Minibinder variants against a response regulator receiver domain protein

The target is a response regulator receiver domain protein from Cyanophyceae.

Target sequence: MAIKTILLIDDEPTIRELVQICLHDLVGWNVATANSAQAGLKQLEIVHPDLILLDVLMPGMDMTSFLYRLHDNHSLRTIPVILLSVIADCFTSQQIQHLGVVGAIAKPFNPLTLPDQIIHVLGWTLQPEYQLSF

Starting binder sequence: MSEMERRAIALAAQGRYFDAMDYLRPFAKPSKLDTFAKIYNAAKNGKLDKEQLVMIQIRIIEAQ

Structure prediction before any mutation:
Amino acid sequence: MAIKTILLIDDEPTIRELVQICLHDLVGWNVATANSAQAGLKQLEIVHPDLILLDVLMPGMDMTSFLYRLHDNHSLRTIPVILLSVIADCFTSQQIQHLGVVGAIAKPFNPLTLPDQIIHVLGWTLQPEYQLSF
Amino acid sequence: MSEMERRAIALAAQGRYFDAMDYLRPFAKPSKLDTFAKIYNAAKNGKLDKEQLVMIQIRIIEAQ
């Protein structure tokens, strides 16, 4: 069981702060944030996250170009990506597969349930101190 | 449900979100007080669901 590191790329400061609080303080994950696609790529030079949460409707976001840059880099292409979108329900399974991402989560999302959604998609487990043994 | 959680939820149900946060603050460990202040300030900005913000503070207390 390892501590997970998440990179959140979202231009809304309060969303970045709340997601960081919820993932770190409730489930013990490390969270790095970036306020733009370019800042996110720069963060990837410093951290190697276990997951990228990507807001696809940020100003100046070219999702196809961003995903291409990730998939073109051998060390980055293995990092799973979950999209955050107000139109998440409009992505078909075929579109998710074609984009090379592992899922999409609707905006607005509930920060309290976001860890459970991530765990469900990726099959992760919580650190022992955040769960009870049975 | 704890008495703390019940009272905070009752205050929030009355629309008394800042009273709920003031009530919750003494239950937080000192290491969480900066986080609680950030949540309080987010509620003052009016952009987020204040009931969710109260619930986040409750969950942080329960997880400590």

All structures and outcomes here are computed predictions, not measurements, and real binding may differ.

The first candidate carries Leu48Gly in a binder loop and Leu53Tyr in helix 4. Neither leucine has assignable contacts, because the starting design has no reliable placement on the target. The pair is predicted to be damaging. The binder remains unplaced, so contacts cannot explain the loss, and the start is kept.

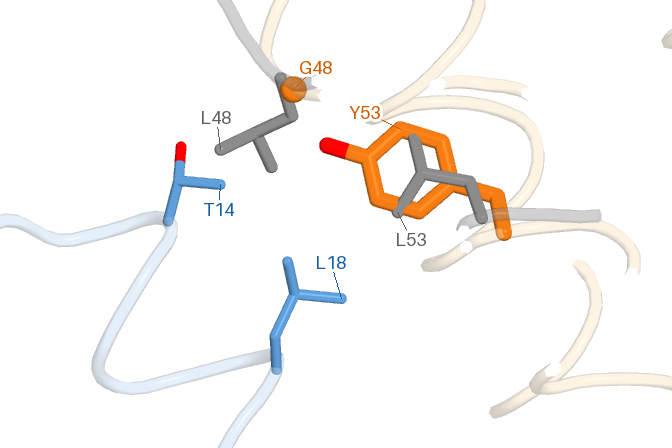
Leu48Gly and Leu53Tyr with target Thr14 and Leu18, showing old side chains in gray, new ones in orange and target residues in blue. Throughout, dashed lines are the polar contacts of just the one model drawn; some don't hold up in repeat predictions, and the text doesn't count them.

Candidate 2 makes Ala42Met in helix 3, where the alanine likewise has no defined partner. The result is a large predicted gain. The binder now settles with Met42 against target Glu17 and Leu18, probably because the long, nonpolar side chain reaches a surface that alanine cannot. This becomes the best design so far.

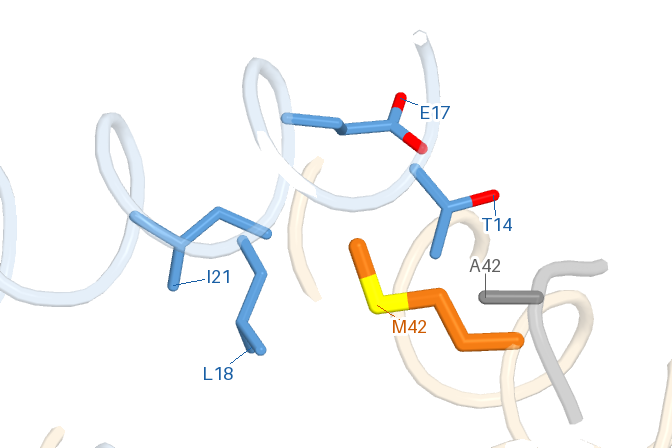
Ala42Met with target Thr14, Glu17, Leu18 and Ile21.

Candidate 3 combines Ile56Val and Ile60Lys in helix 4. Ile56 rests on target Pro111 and Leu112, and Ile60 on target Asp25. This candidate is predicted to bind far worse and is dropped. It has no dependable placement, perhaps because both mutations reduce nonpolar packing, though their effects cannot be separated.

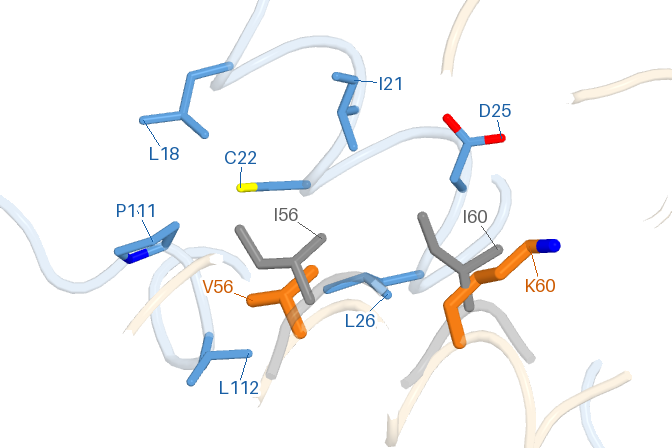
Ile56Val and Ile60Lys laid onto the earlier design's pose, with target Asp25, Pro111 and Leu112.

Candidate 4 pairs Met42Ala with Gln52Tyr in helix 4. Met42 touches target Glu17 and Leu18, while Gln52 touches target Pro111. A large predicted loss follows, and neither mutation is kept. The binder's position is uncertain again. Removing the methionine is probably enough to explain this, so little is learned about the tyrosine.

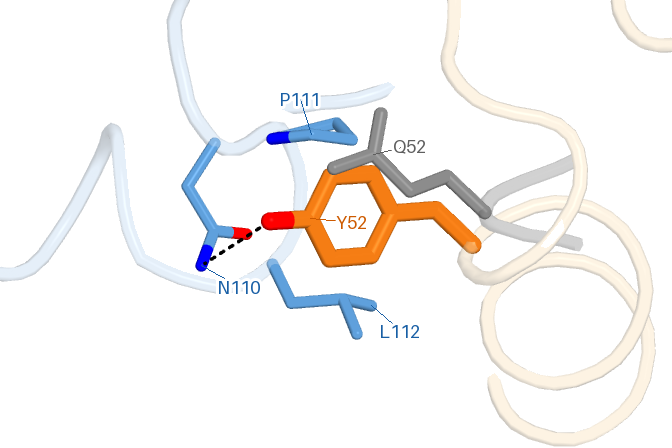
Gln52Tyr with target Asn110, Pro111 and Leu112.

In candidate 5, Met42Gln alone changes the side chain lying against target Glu17 and Leu18. It is predicted to be severely damaging, so Met42 stays. Gln42 hydrogen bonds to target Glu17 and the Thr14 backbone, and binder Thr35 gains a hydrogen bond to target Asp25. Glutamine is close to methionine in size, which suggests that these polar bonds cannot replace nonpolar packing on Leu18.

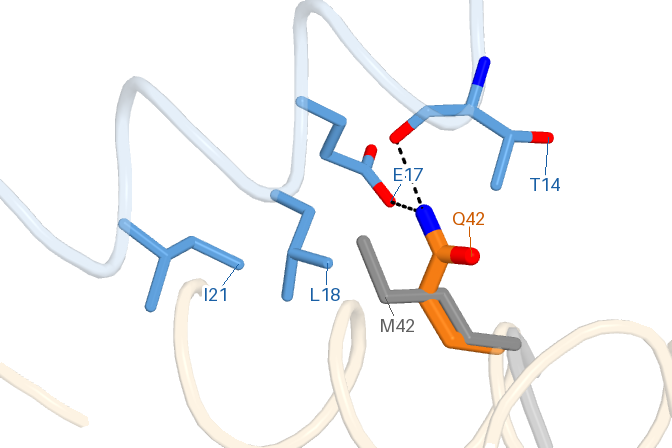
Met42Gln with target Thr14, Glu17, Leu18 and Ile21.

Candidate 6 carries Leu48Ile, Leu53Pro and Arg59Glu. Leu48 lies against target Thr14 and Leu18. In helix 4, Leu53 grazes target Leu18, and Arg59 grazes target Leu26 and Leu112. Predicted binding is much weaker, and all three are discarded. No clear binding mode emerges. Proline may distort the helix, and glutamate may be repelled near the target's acidic Asp25.

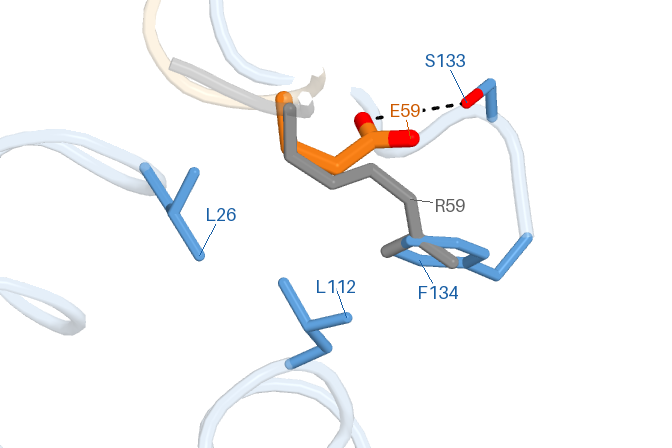
Arg59Glu with target Leu26, Leu112, Ser133 and Phe134.

Candidate 7 makes Thr35Phe in helix 3 along with Arg59Ala. Thr35 sits against target Ile21, and Arg59 only brushes target Leu26 and Leu112. The pair brings a large predicted loss and is set aside. The binder docks differently, with Phe35 on target Ile21, Cys22, Leu26, Pro111 and Leu112, and Ala59 on the latter two. The ring may be taking over the surface that helix 4 occupied.

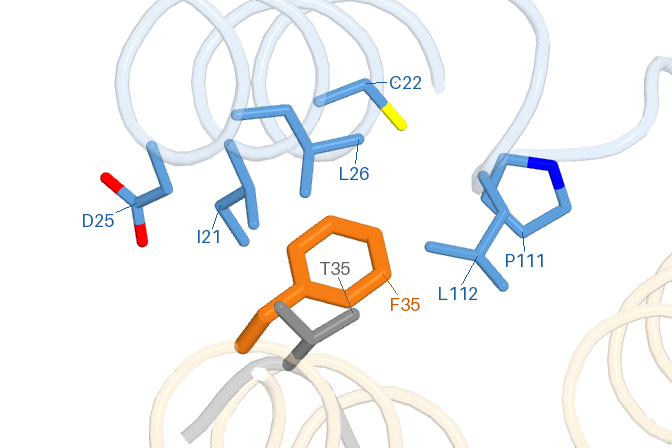
Thr35Phe with the old binder laid onto the new pose, beside target Ile21, Cys22, Leu26, Pro111 and Leu112.

Candidate 8 has the single mutation Ile56Ser, at the contact with target Pro111 and Leu112. It is predicted to bind far more weakly and is not kept. The binder loses its defined placement, likely because a small, polar serine cannot cover this hydrophobic patch.

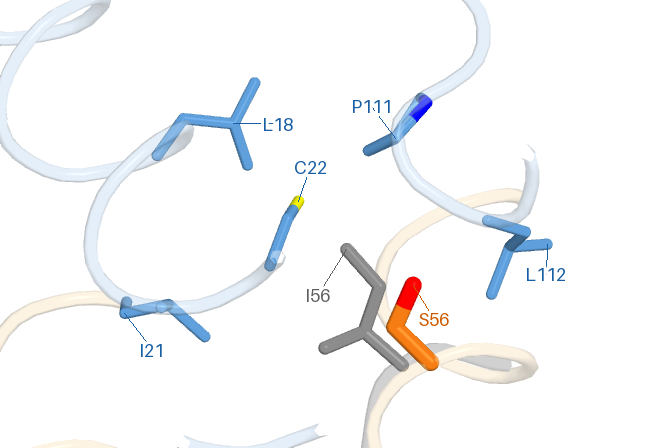
Ile56Ser laid onto the earlier design's pose, with target Leu18, Ile21, Pro111 and Leu112.

Candidate 9 joins Met42Arg and Ile56Met. Met42 meets target Glu17 and Leu18, and Ile56 meets target Pro111 and Leu112. Together they are predicted to be strongly damaging, and both are dropped. No reliable complex results. Arginine could in principle pair with Glu17, but its charge may suit Leu18 poorly. The effect of Met56 alone is unknown.

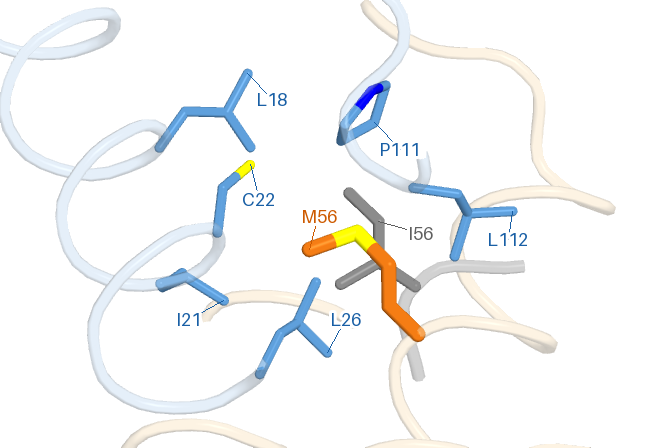
Ile56Met with target Leu26, Pro111 and Leu112.

Candidate 10 carries Thr35Ser and Ile56Leu. Thr35 contacts target Ile21, and Ile56 contacts target Pro111 and Leu112. This design is predicted to bind much more tightly and becomes the best design so far. Ser35 keeps Ile21 and adds a hydrogen bond to target Asp25, while Leu56 bridges target Leu26 and Leu112. Binder Lys38 gains Ile21, and binder Leu48 leaves target Thr14 and Leu18. The new bond, leucine's different branching, or both may account for the gain.

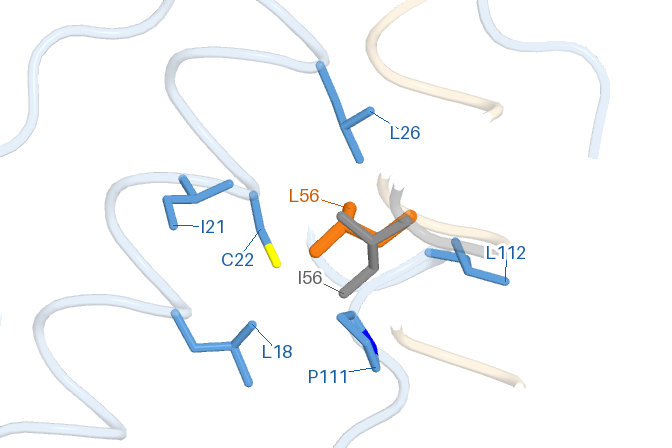
Ile56Leu with target Ile21, Leu26, Pro111 and Leu112.

Candidate 11 introduces Glu5Arg in helix 1, with Leu53Ala and Ala63Val in helix 4. Glu5 has no lasting target contact, Leu53 skims target Leu18, and Ala63 skims target Asp25, Leu26 and Tyr130. The set is predicted to be advantageous, and all three carry forward. Val63 packs against Leu26, and binder Leu48 regains Leu18. Arg5 and Ala53 make no consistent contact, so the larger nonpolar valine is a plausible contributor, though it is not tested alone.

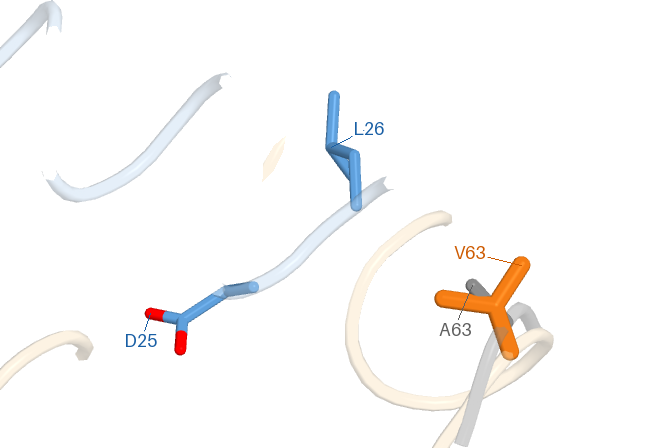
Ala63Val with target Asp25 and Leu26.

Candidate 12 combines Lys32Gln in helix 3, Lys47Phe in the loop and Gln52Ile. Lys32 forms a salt bridge with target Asp25, Lys47 touches target Thr14, and Gln52 touches target Pro111. The outcome is a predicted loss, and none is retained. Phe47 adds target Ile15 and Ile52 adds target Leu112, but Gln32 lets go of Asp25 and binder Leu48 loses target Leu18. The added packing may not repay the missing salt bridge.

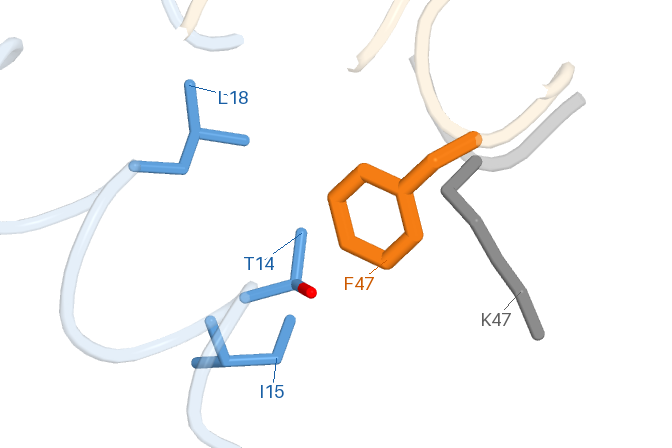
Lys47Phe with target Thr14, Ile15 and Leu18.

Candidate 13 makes Lys38Leu in helix 3, with Met55Trp and Ile60His in helix 4. Lys38 lies along target Glu17 and Ile21, Met55 on target Leu112, and Ile60 on target Asp25. It is predicted to bind much worse and is discarded. Leu38 keeps the same partners, Trp55 adds target Phe134, and His60 hydrogen bonds to Asp25 and reaches target Leu26. Helix 4 gains other contacts too, but binder Lys47 and Leu48 lose target Thr14 and Leu18. The bulkier rings may tilt the loop away.

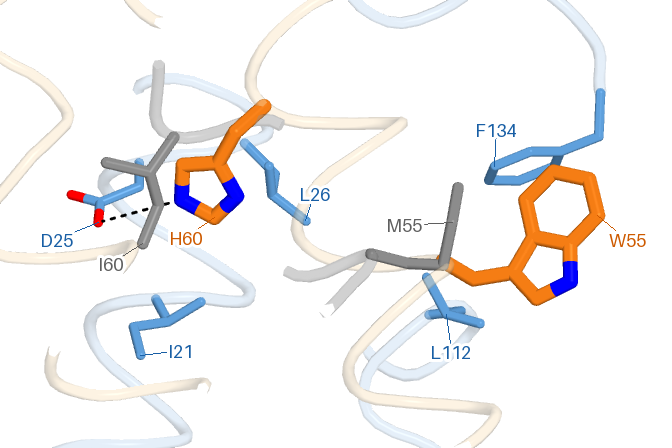
Ile60His and Met55Trp with target Asp25, Leu26, Leu112 and Phe134.

In candidate 14, Ile60Val shortens the side chain resting on target Asp25. The mutation is predicted to be tolerated, with essentially no change, and Ile60 stays. Valine still touches Asp25, while target Ile21 trades binder Lys38 for Leu56. Isoleucine's extra carbon seems dispensable here.

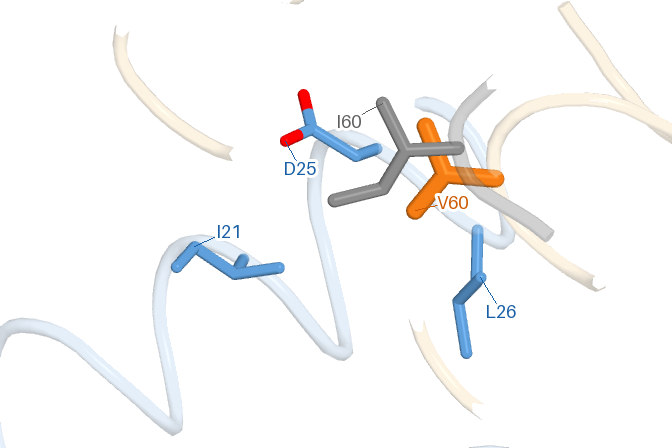
Ile60Val with target Ile21, Asp25 and Leu26.

Candidate 15 pairs Lys47Arg with Leu56Ile. Lys47 touches target Thr14, and Leu56 spans target Leu26 and Leu112. The design is predicted to bind more weakly and is not kept. Arg47 adds a hydrogen bond to Thr14, while Ile56 exchanges Leu26 for target Pro111. Together with candidate 10, this suggests that reaching Leu26 matters, although neither comparison isolates position 56.

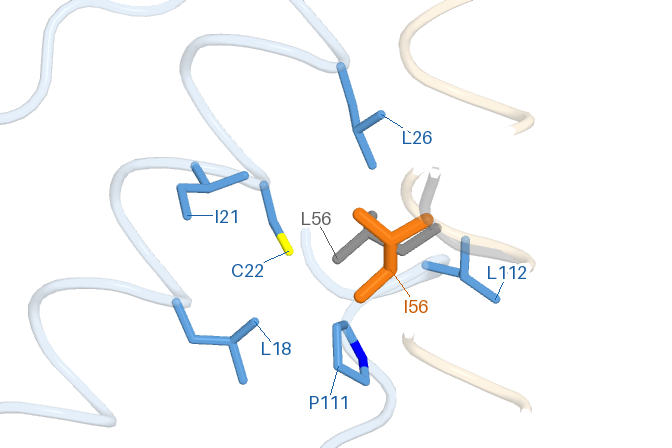
Leu56Ile with target Leu26, Pro111 and Leu112.

Candidate 16 carries Leu48Val and Ile60Tyr. Leu48 contacts target Leu18, and Ile60 contacts target Asp25. The predicted loss is large, and both are dropped. Val48 keeps Leu18, while Tyr60 hydrogen bonds to Asp25 and spreads over target Ile21 and Leu26. Binder Lys32 loses its salt bridge, and binder Ser35 and Lys38 lose Ile21, so the ring may be crowding out helix 3.

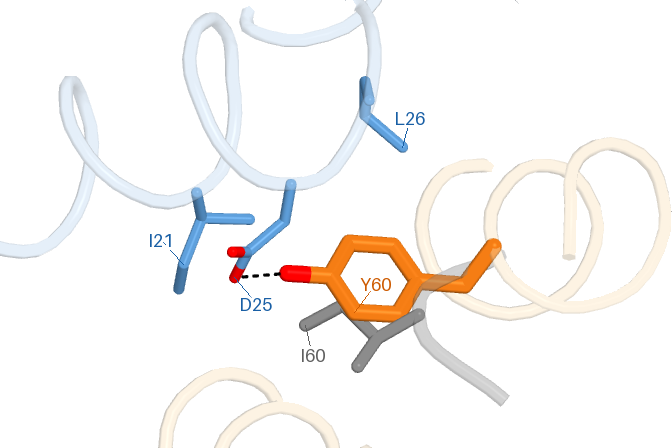
Ile60Tyr with target Ile21, Asp25 and Leu26.

The best design overall is candidate 11, which is predicted to bind far better than the start. It carries Glu5Arg, Thr35Ser, Ala42Met, Leu53Ala, Ile56Leu and Ala63Val.

Final binder sequence: MSEMRRRAIALAAQGRYFDAMDYLRPFAKPSKLDSFAKIYNMAKNGKLDKEQAVMLQIRIIEVQ

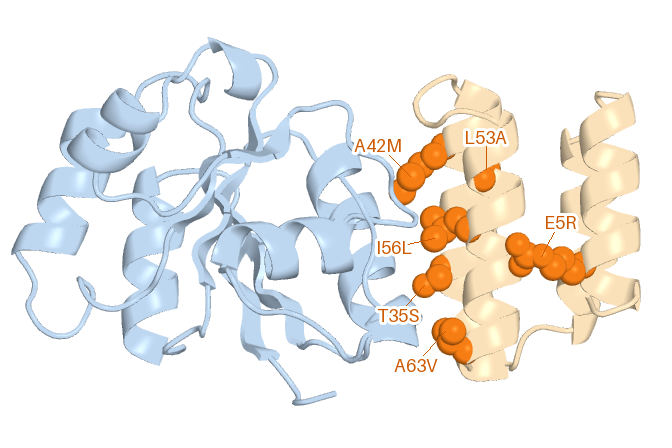
The whole final complex, with the target pale blue, the binder pale orange and side chains that differ from the start as orange spheres.

The predictions favor a binder that covers the target's helical surface from Thr14 to Leu26 and its loop at Pro111 and Leu112. The clearest preferences are methionine at binder position 42, against target Thr14, Glu17 and Leu18, and a sizeable aliphatic side chain at 56, apparently best as leucine between target Leu26 and Leu112. Binder Lys32 and Ser35 give target Asp25 a salt bridge and a hydrogen bond, with a compact isoleucine or valine beside it at 60. Binder Lys38 and Ile39 cover target Ile21, and binder Val63 covers target Leu26.

The predictions disfavor alanine or polar residues at 42 and serine at 56. Less certainly, since these come with other mutations, they disfavor rings at 35 or 60, proline in helix 4 and loss of the charge at 32. Extra contacts tend to bring no predicted benefit when they come at the cost of these interactions.